A tryptophan on one helix of the target, a transcriptional regulator or one domain of it, offered the binder a broad aromatic face. The rest of the site spanned neighboring helices and loops. None of these binders was made or assayed, and both structures and outcomes are predictions.

Target sequence: MTYTTEQIKDIINNYPIYIKRIFELKRSYYENIMGGNTALYGIEATLPKGNGSNSDPVFNEINRILKTDKTITRLENKVKYIQNRWDRVIDERMAIVLSDKLSGYTIYDSAEKLDCSPQRISQIFNEIAELLKD

Starting minibinder, 73 residues: MLTEEEEEEILEEARRRLRELVDRPGATEQEVDRLSIELMFGALQAGVSDIVLLRLHRIVTTFRRRFRAKQRR

Computed backbone of the complex, before any changes:
């Protein structure tokens, strides 16, 4: 999949929203199947102790269902595009700006951290998007 | 409502649990995926801020990628 620079900027800007939505949707599937006890499933649930094979039929069934959800799949493909390419960002200032964007910080937060103008952060962001383009 | 210190403790505990699992001989991708989901849902249930949720997701993703790289050796 190839994206324009503007599409990559849009994906990076929305990455926090994508992550939150993905996990809200996944949690909804787990709640519907597990009867509302997803926290207990995650922290205190007793699951079979296996050395790596198919040890939890319920977990496997939920994951199979999640792979068929078109919204989750579409959002995860956008997230993976960034994740597979973020190692291209070697410059320290670019790495900080990208990391802040992916973590939901504003350009003003990055400007304060890097002691530069918000306009300079926007320029760095444009350079990041060009770098992640295929 | 969680304090910043409580949120940082959640992140540090997640790092500790993920490192222990990834370094364990015989650990599987399924086990790493299950822990990752557990940590993300636990954070949602605890009511962490959106920023901390995204920081946690970054930690989880980093360990999952490290694990997959080790599996290819």
């Amino acid at each position: 999949m190839t994206y324009t620079t503007e599409q990559i900027k849009d994906i990076i800007n929305n990455y926090p929203i994508y992550i939150k939505r993905i996990f809200e949707l996944k949690r909804s599937y787990y709640e519907n199947i597990m009867g509302g006890n997803t926290a207990l499933y995650g922290i205190e649930a007793t699951l079979p102790k296996g050395n790596g094979s198919n040890s939890d039929p319920v977990f496997n069934e939920i994951n199979r269902i999640l792979k068929t959800d078109k919204t989750i799949t579409r959002l995860e493909n956008k997230v993976k595009y960034i994740q597979n390419r973020w190692d291209r960002v070697i410059d320290e200032r670019m790495a900080i700006v990208l990391s802040d964007k992916l973590s939901g910080y504003t350009i003003y937060d990055s400007a304060e951290k890097l002691d530069c103008s918000p306009q300079r952060i926007s320029q760095i962001f444009n350079e990041i998007a060009e770098l992640l383009k295929d | 409502m969680l304090t910043e210190e409580e949120e940082e403790e959640i992140l540090e505990e997640a790092r500790r649990r993920l490192r222990e699992l990834v370094d364990r001989p015989g650990a599987t991708e399924q086990e790493v995926d299950r822990l990752s989901i557990e940590l993300m849902f636990g954070a949602l249930q605890a009511g962490v801020s959106d920023i901390v949720l995204l920081r946690l997701h970054r930690i989880v993703t980093t360990f999952r990628r490290r694990f997959r790289a080790k599996q290819r050796r």

The binder's second helix faced target Phe23, Tyr30 and Phe59, while its third ran from target Lys20 and Ile19 to Trp86. Each step altered the parent, meaning the best design so far, and was compared with it.

For Arg34 to Met with His57 to Asn, the model expected binding to fall sharply. In the parent, Arg34 on the second helix lay against target Leu47 and Phe59, and His57 on the third against target Ile19 and Phe23. The variant could not be placed with confidence. Losing either the charge or the ring may have mattered.

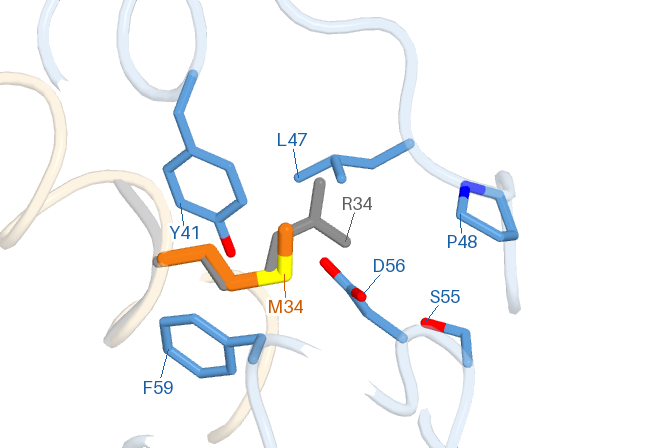
Arg34 to Met, overlaid on the parent's pose near target Leu47, Asp56 and Phe59, with the old side chain gray, the new one orange and target residues blue. In every panel, a dashed line is a polar contact in that particular model; some don't hold up in repeat predictions, and the text doesn't count them.

Following Thr28 to Asp and Glu38 to Arg, the target was predicted to be bound far worse than by the parent. The binder's loop residue 28 gave up its contact with target Gly52, and residue 38 shifted from target Gly42 to Tyr41. Binder Leu44 also left target Arg27. Both swaps altered charge, and their effects could not be separated.

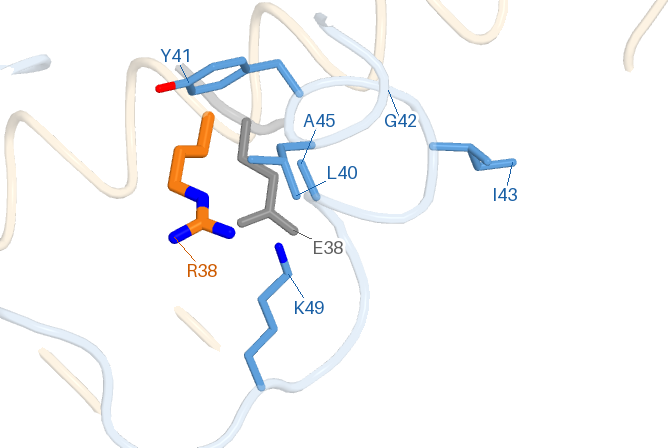
Glu38 to Arg beside target Tyr41, Gly42 and Ile43.

What Leu54 to Phe did to modelled binding was weaken it greatly. From the third helix, the leucine had reached target Pro16, Ile19 and Ser103, but the ring missed Ile19. Binder His57 moved from target Phe23 to Tyr15, and other contacts with target Asn60 and Arg27 vanished. The rigid ring probably fitted poorly and displaced the binder.

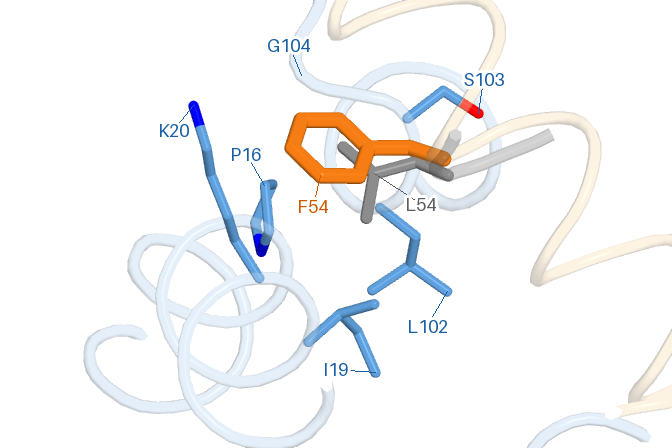
Leu54 to Phe among target Pro16, Ile19 and Ser103.

The next step examined Leu54 to Phe together with Arg65 to Lys. Predicted binding was much diminished. No reliable pose remained to show whether lysine could keep the arginine's bonds to target Gln83 and Asp87. Since Phe54 alone had been costly, this said little about lysine.

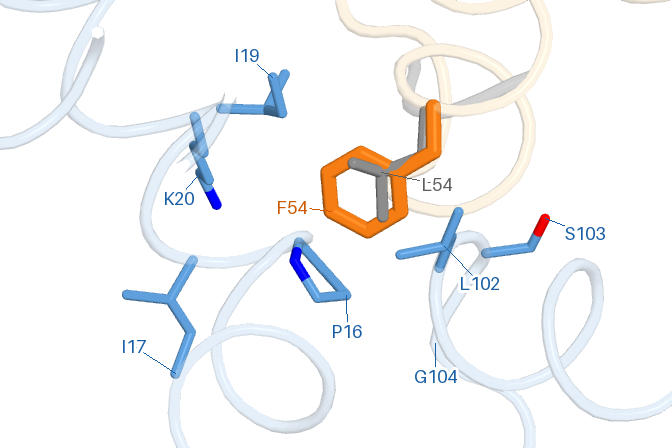
Leu54 to Phe near target Pro16, Ile19 and Lys20.

With Gln30 to Ala introduced, the computed affinity fell. On the second helix, the glutamine had rested on target Phe59 and hydrogen-bonded to Asn60, whereas alanine only grazed Phe59. Binder Arg58 also lost contact with target Trp86. A methyl group may have been too small for this polar edge.

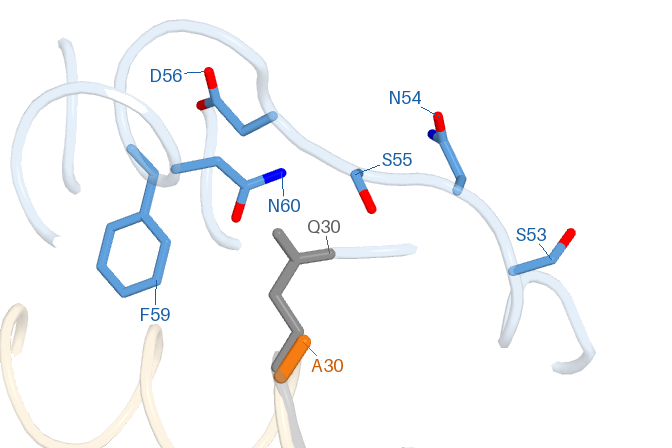
Gln30 to Ala facing target Phe59 and Asn60.

For Arg58 to Phe, the model expected a steep drop in binding. This third-helix arginine had lain against target Trp86 and hydrogen-bonded to Ser99. Phenylalanine kept Trp86 and added target Leu102 and Ser103 but could form no such bond, and binder His57 again traded target Phe23 for Tyr15. Extra nonpolar contact apparently did not compensate for those losses.

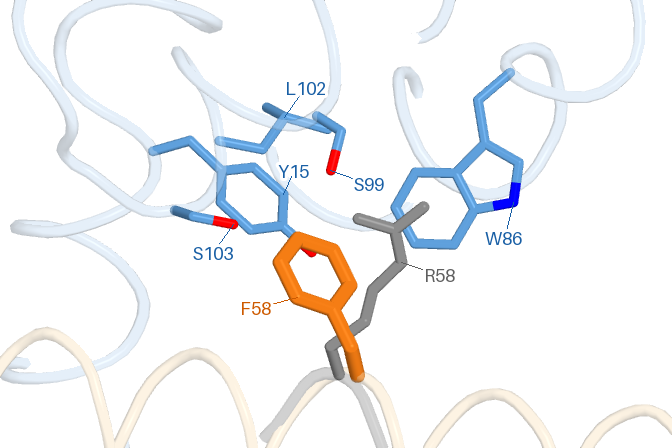
Arg58 to Phe with target Trp86, Ser99, Leu102 and Ser103.

After Phe41 to Tyr, the target was predicted to be held much less well than by the parent. The second-helix phenylalanine had nestled against target Lys26, Arg27 and Tyr30, and the variant had no dependable pose. Only a hydroxyl was added, which suggested that the ring's tip had no spare room or no polar partner.

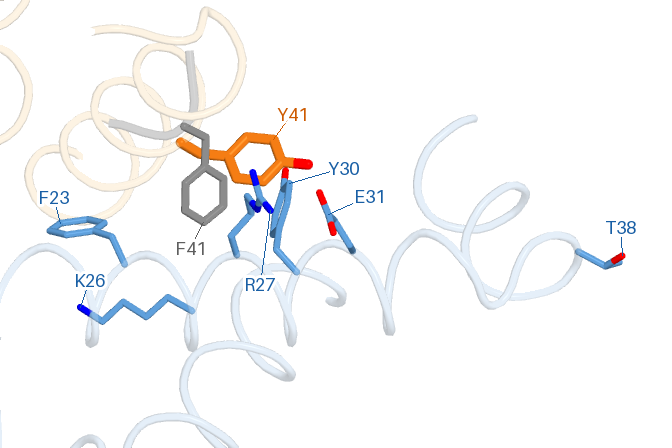
Phe41 to Tyr beside target Lys26, Arg27 and Tyr30.

The effect of Arg65 to Gln was to strengthen predicted binding greatly. Late in the third helix, the arginine had formed a hydrogen bond to the backbone of target Gln83 and a salt bridge with Asp87. Glutamine dropped the salt bridge, kept the backbone bond, and both leaned on and hydrogen-bonded to target Trp86. The shorter, neutral amide seemed to suit the indole, and this variant became the parent.

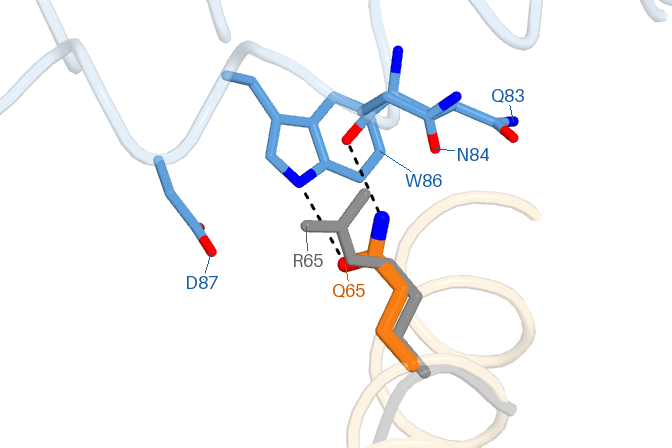
Arg65 to Gln with target Gln83, Trp86 and Asp87.

Glu31 to Trp and Leu54 to Gln were examined together. Modelled binding was severely reduced. Trp31, on the second helix, lay on target Leu47 and Pro48, in a region the glutamate had only skimmed. Gln54 kept target Ser103 but lost Pro16 and Ile19. A polar amide in that nonpolar spot was the likelier cause, though it was not tested alone.

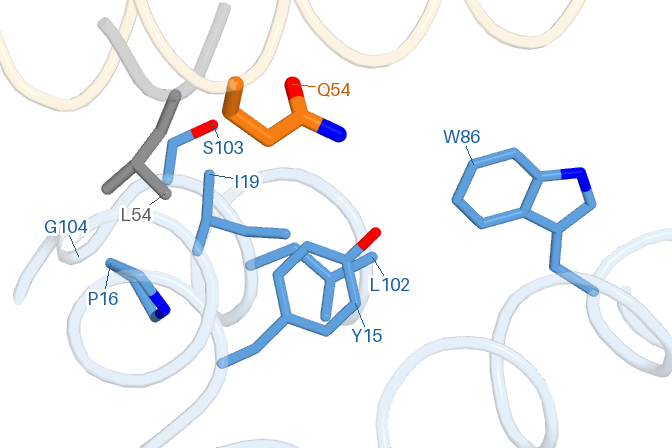
Leu54 to Gln near target Pro16, Ile19 and Ser103.

With Ile37 to Asn and Leu54 to Met introduced, the computed affinity held about steady, and the parent was kept. Asn37, on the second helix, loosened the isoleucine's contact with target Tyr30, and contacts with target Lys20 and Trp86 thinned. Methionine retained all three of the leucine's partners, plausibly because it is both nonpolar and flexible.

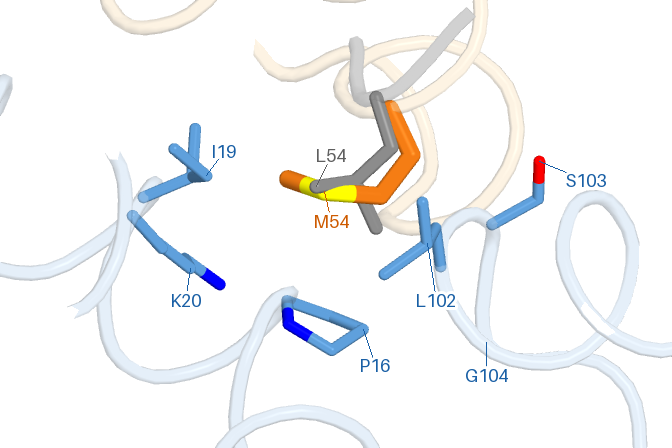
Leu54 to Met among target Pro16, Ile19 and Ser103.

For Glu31 to Tyr with Leu54 to Pro, the model expected binding to fall a long way. Tyr31 gained contacts with target Ile43, Thr46, Leu47 and Pro48, including a hydrogen bond to the Thr46 backbone. Pro54, however, lost target Ile19, and binder Asp50 no longer lay against target Lys20. Proline is short and disrupts helices, which may have outweighed the new contacts.

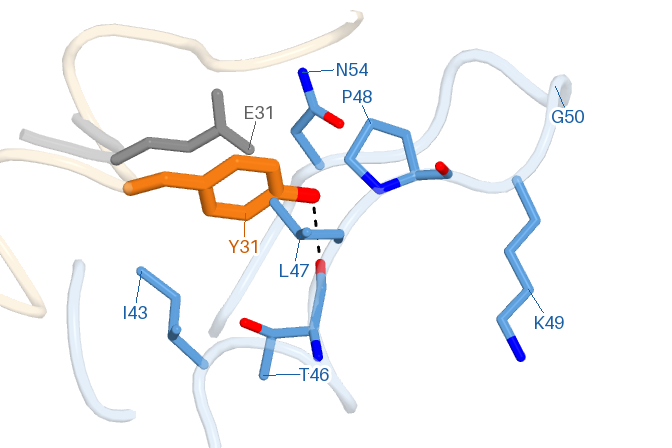
Glu31 to Tyr alongside target Ile43, Thr46, Leu47 and Pro48.

Following Leu53 to Phe and Thr61 to Val, both on the third helix, the target was predicted to be bound better than by the parent. The leucine had merely brushed target Lys20, while the ring settled against both Lys20 and Phe23. Val61 kept the threonine's partners, target Gln83 and Trp86, with a methyl replacing the hydroxyl. Binder Asp33 also reached target Phe59. Either swap could have helped by burying more nonpolar surface, and both were carried forward.

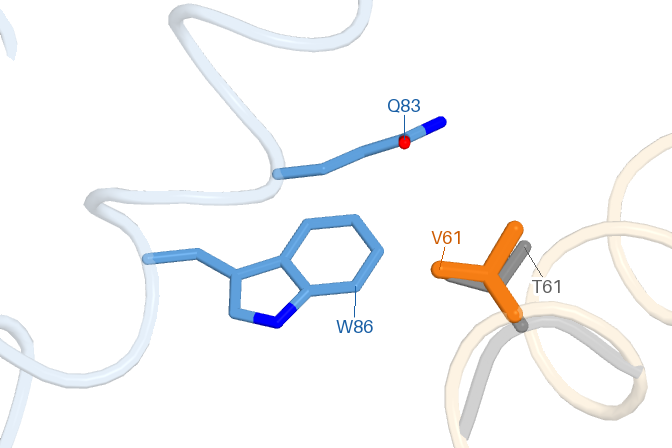
Thr61 to Val against target Gln83 and Trp86.

What Phe53 to Arg did to computed binding was weaken it drastically. The ring that had covered target Lys20 and Phe23 was gone, and no trustworthy pose emerged. A positive charge beside the target's lysine was probably unwelcome, as was the loss of aromatic contact.

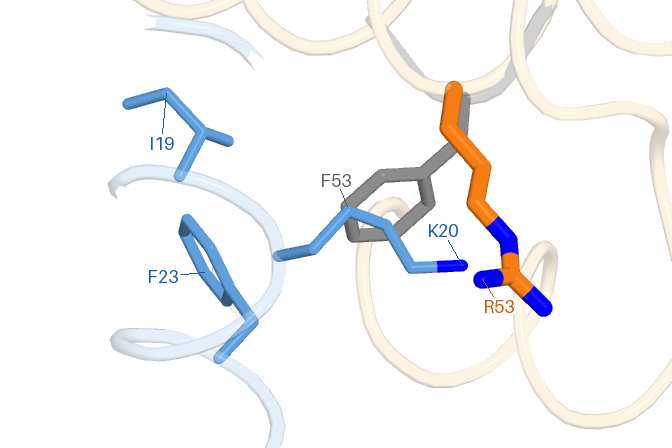
Phe53 to Arg, overlaid on the parent's pose near target Ile19, Lys20 and Phe23.

The next swap examined was Ile51 to Thr. Predicted binding was essentially unaffected, and the parent stayed. Early in the third helix, both side chains touched target Tyr105, although binder Asp33 lost target Phe59. A smaller branched residue seemed sufficient here.

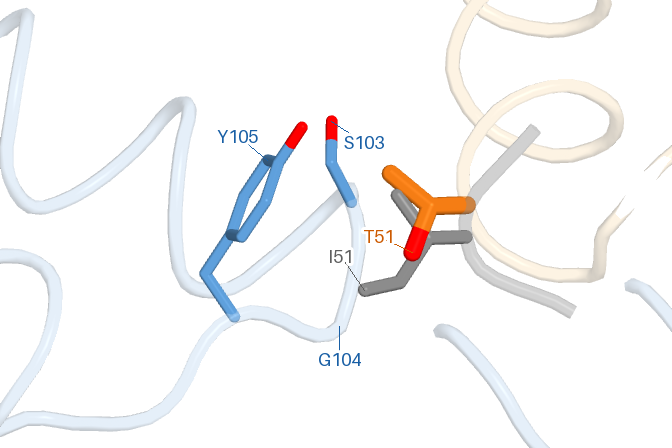
Ile51 to Thr next to target Tyr105.

With Glu38 to Ser introduced, the modelled affinity scarcely moved. The glutamate had only just reached target Tyr41 in this parent, whereas serine hydrogen-bonded to its backbone and touched target Thr46. Binder Gln30 also met target Ser55. The added contacts brought no evident benefit, and the swap was not kept.

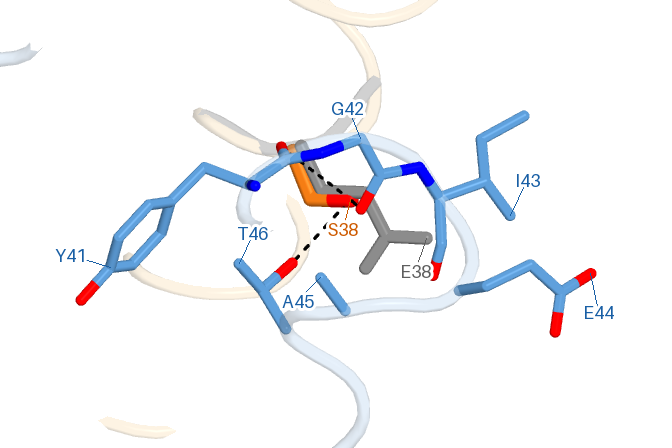
Glu38 to Ser beside target Tyr41 and Thr46.

For Ile37 to Leu with Glu38 to Tyr, the model expected binding to hold. Leu37 exchanged target Tyr30 for Phe23, Lys26 and Phe59, while Tyr38 took over Tyr30 and hydrogen-bonded to target Asp56. Binder Asp33 left target Phe59. This face of the helix seemed to allow comparable arrangements, and the parent remained.

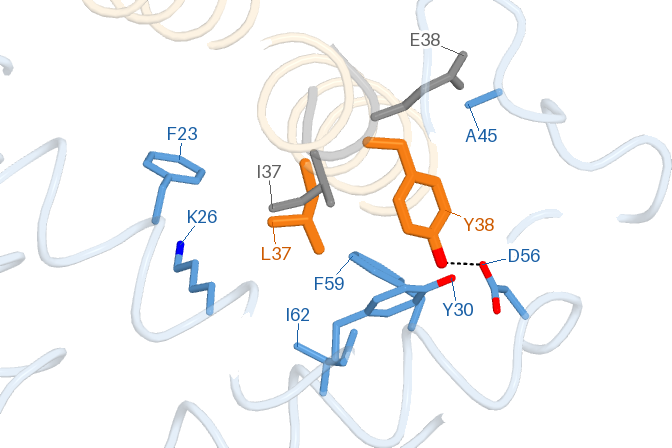
Ile37 to Leu and Glu38 to Tyr with target Phe23, Tyr30, Asp56 and Phe59.

Following Val61 to Tyr and Gln65 to Val, the target was expected to be bound worse than by the parent. Tyr61 still touched target Gln83 and Trp86, but Val65 made no lasting contact, forfeiting both of the glutamine's hydrogen bonds. That loss was a plausible cause, although the bulk of Tyr61 may have contributed.

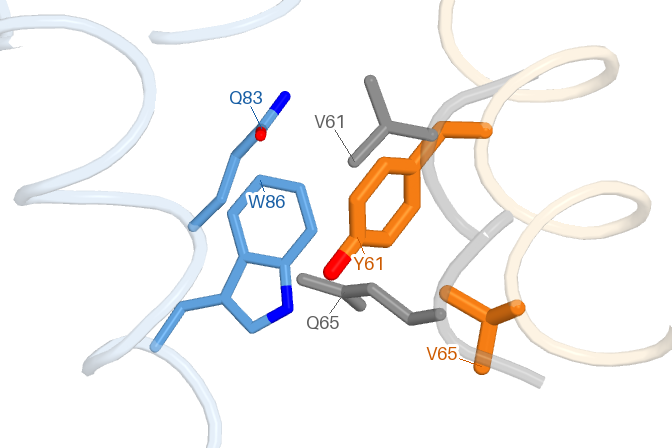
Val61 to Tyr and Gln65 to Val near target Gln83 and Trp86.

What Arg24 to Glu and Leu44 to Tyr did to predicted binding was leave it much as it was, and neither was kept. The binder's loop residue 24 stayed clear of the target in both forms. Tyr44, on the second helix, firmed up faint contacts with target Phe23 and Arg27 and hydrogen-bonded to the latter. Binder Phe41 lost target Lys26, however, and binder His57 lost target Phe23, perhaps cancelling the gain.

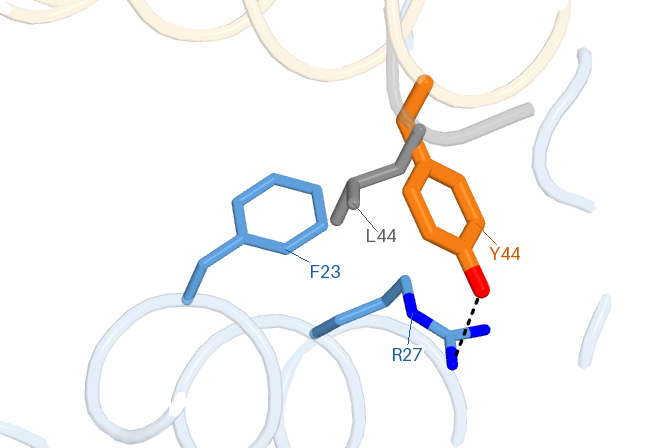
Leu44 to Tyr against target Phe23 and Arg27.

Gln30 to Asp was then examined. Computed binding was about unchanged, and the parent stood. The glutamine had touched target Asn54 and Phe59 and hydrogen-bonded to Asn60, while aspartate only skimmed the last two. That bond thus seemed dispensable in this parent, and the contacts did not explain why aspartate was tolerated when alanine, in an earlier parent, was not.

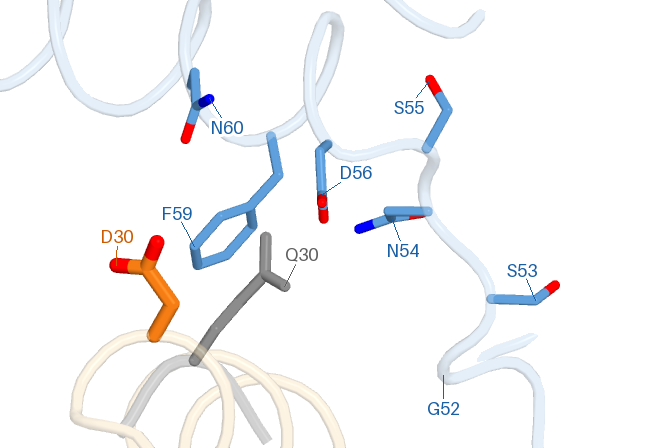
Gln30 to Asp near target Asn54, Phe59 and Asn60.

The best design overall carried Leu53 to Phe, Thr61 to Val and Arg65 to Gln. It was predicted to bind far better than the starting design, with a confidently modelled interface.

Final sequence: MLTEEEEEEILEEARRRLRELVDRPGATEQEVDRLSIELMFGALQAGVSDIVFLRLHRIVVTFRQRFRAKQRR

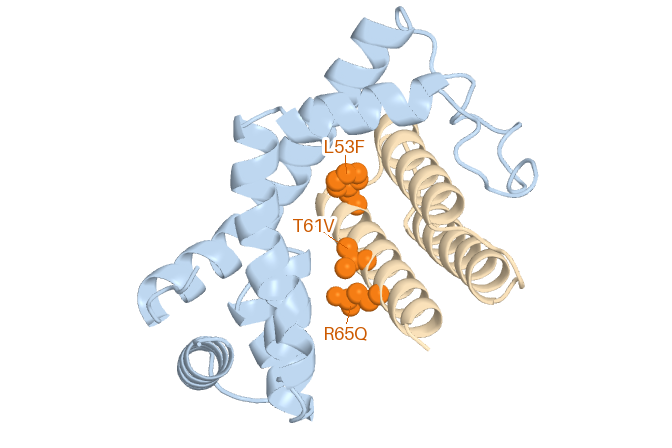
The final complex, with the target pale blue, the binder pale orange and side chains that differ from the start as orange spheres.

Overall, the predictions favored closely fitted nonpolar side chains around target Ile19 and Phe23. Binder position 41 called for phenylalanine without an added hydroxyl, and position 53 for phenylalanine rather than arginine. Position 54 suited leucine, or apparently methionine, and every variant that lost its contact with target Ile19 fared poorly. Around target Trp86, the model preferred arginine over phenylalanine at binder position 58 and a neutral, hydrogen-bonding glutamine at 65, with valine at 61 supported only as part of a pair.

Binder position 30 did better with a polar side chain than with alanine, and Arg34 and His57 were safest left alone, having been replaced only together. Positions 37, 38, 44 and 51 tolerated some variety. Added contacts were a poor guide to predicted binding, particularly when they came at the expense of those with target Ile19 or Phe23.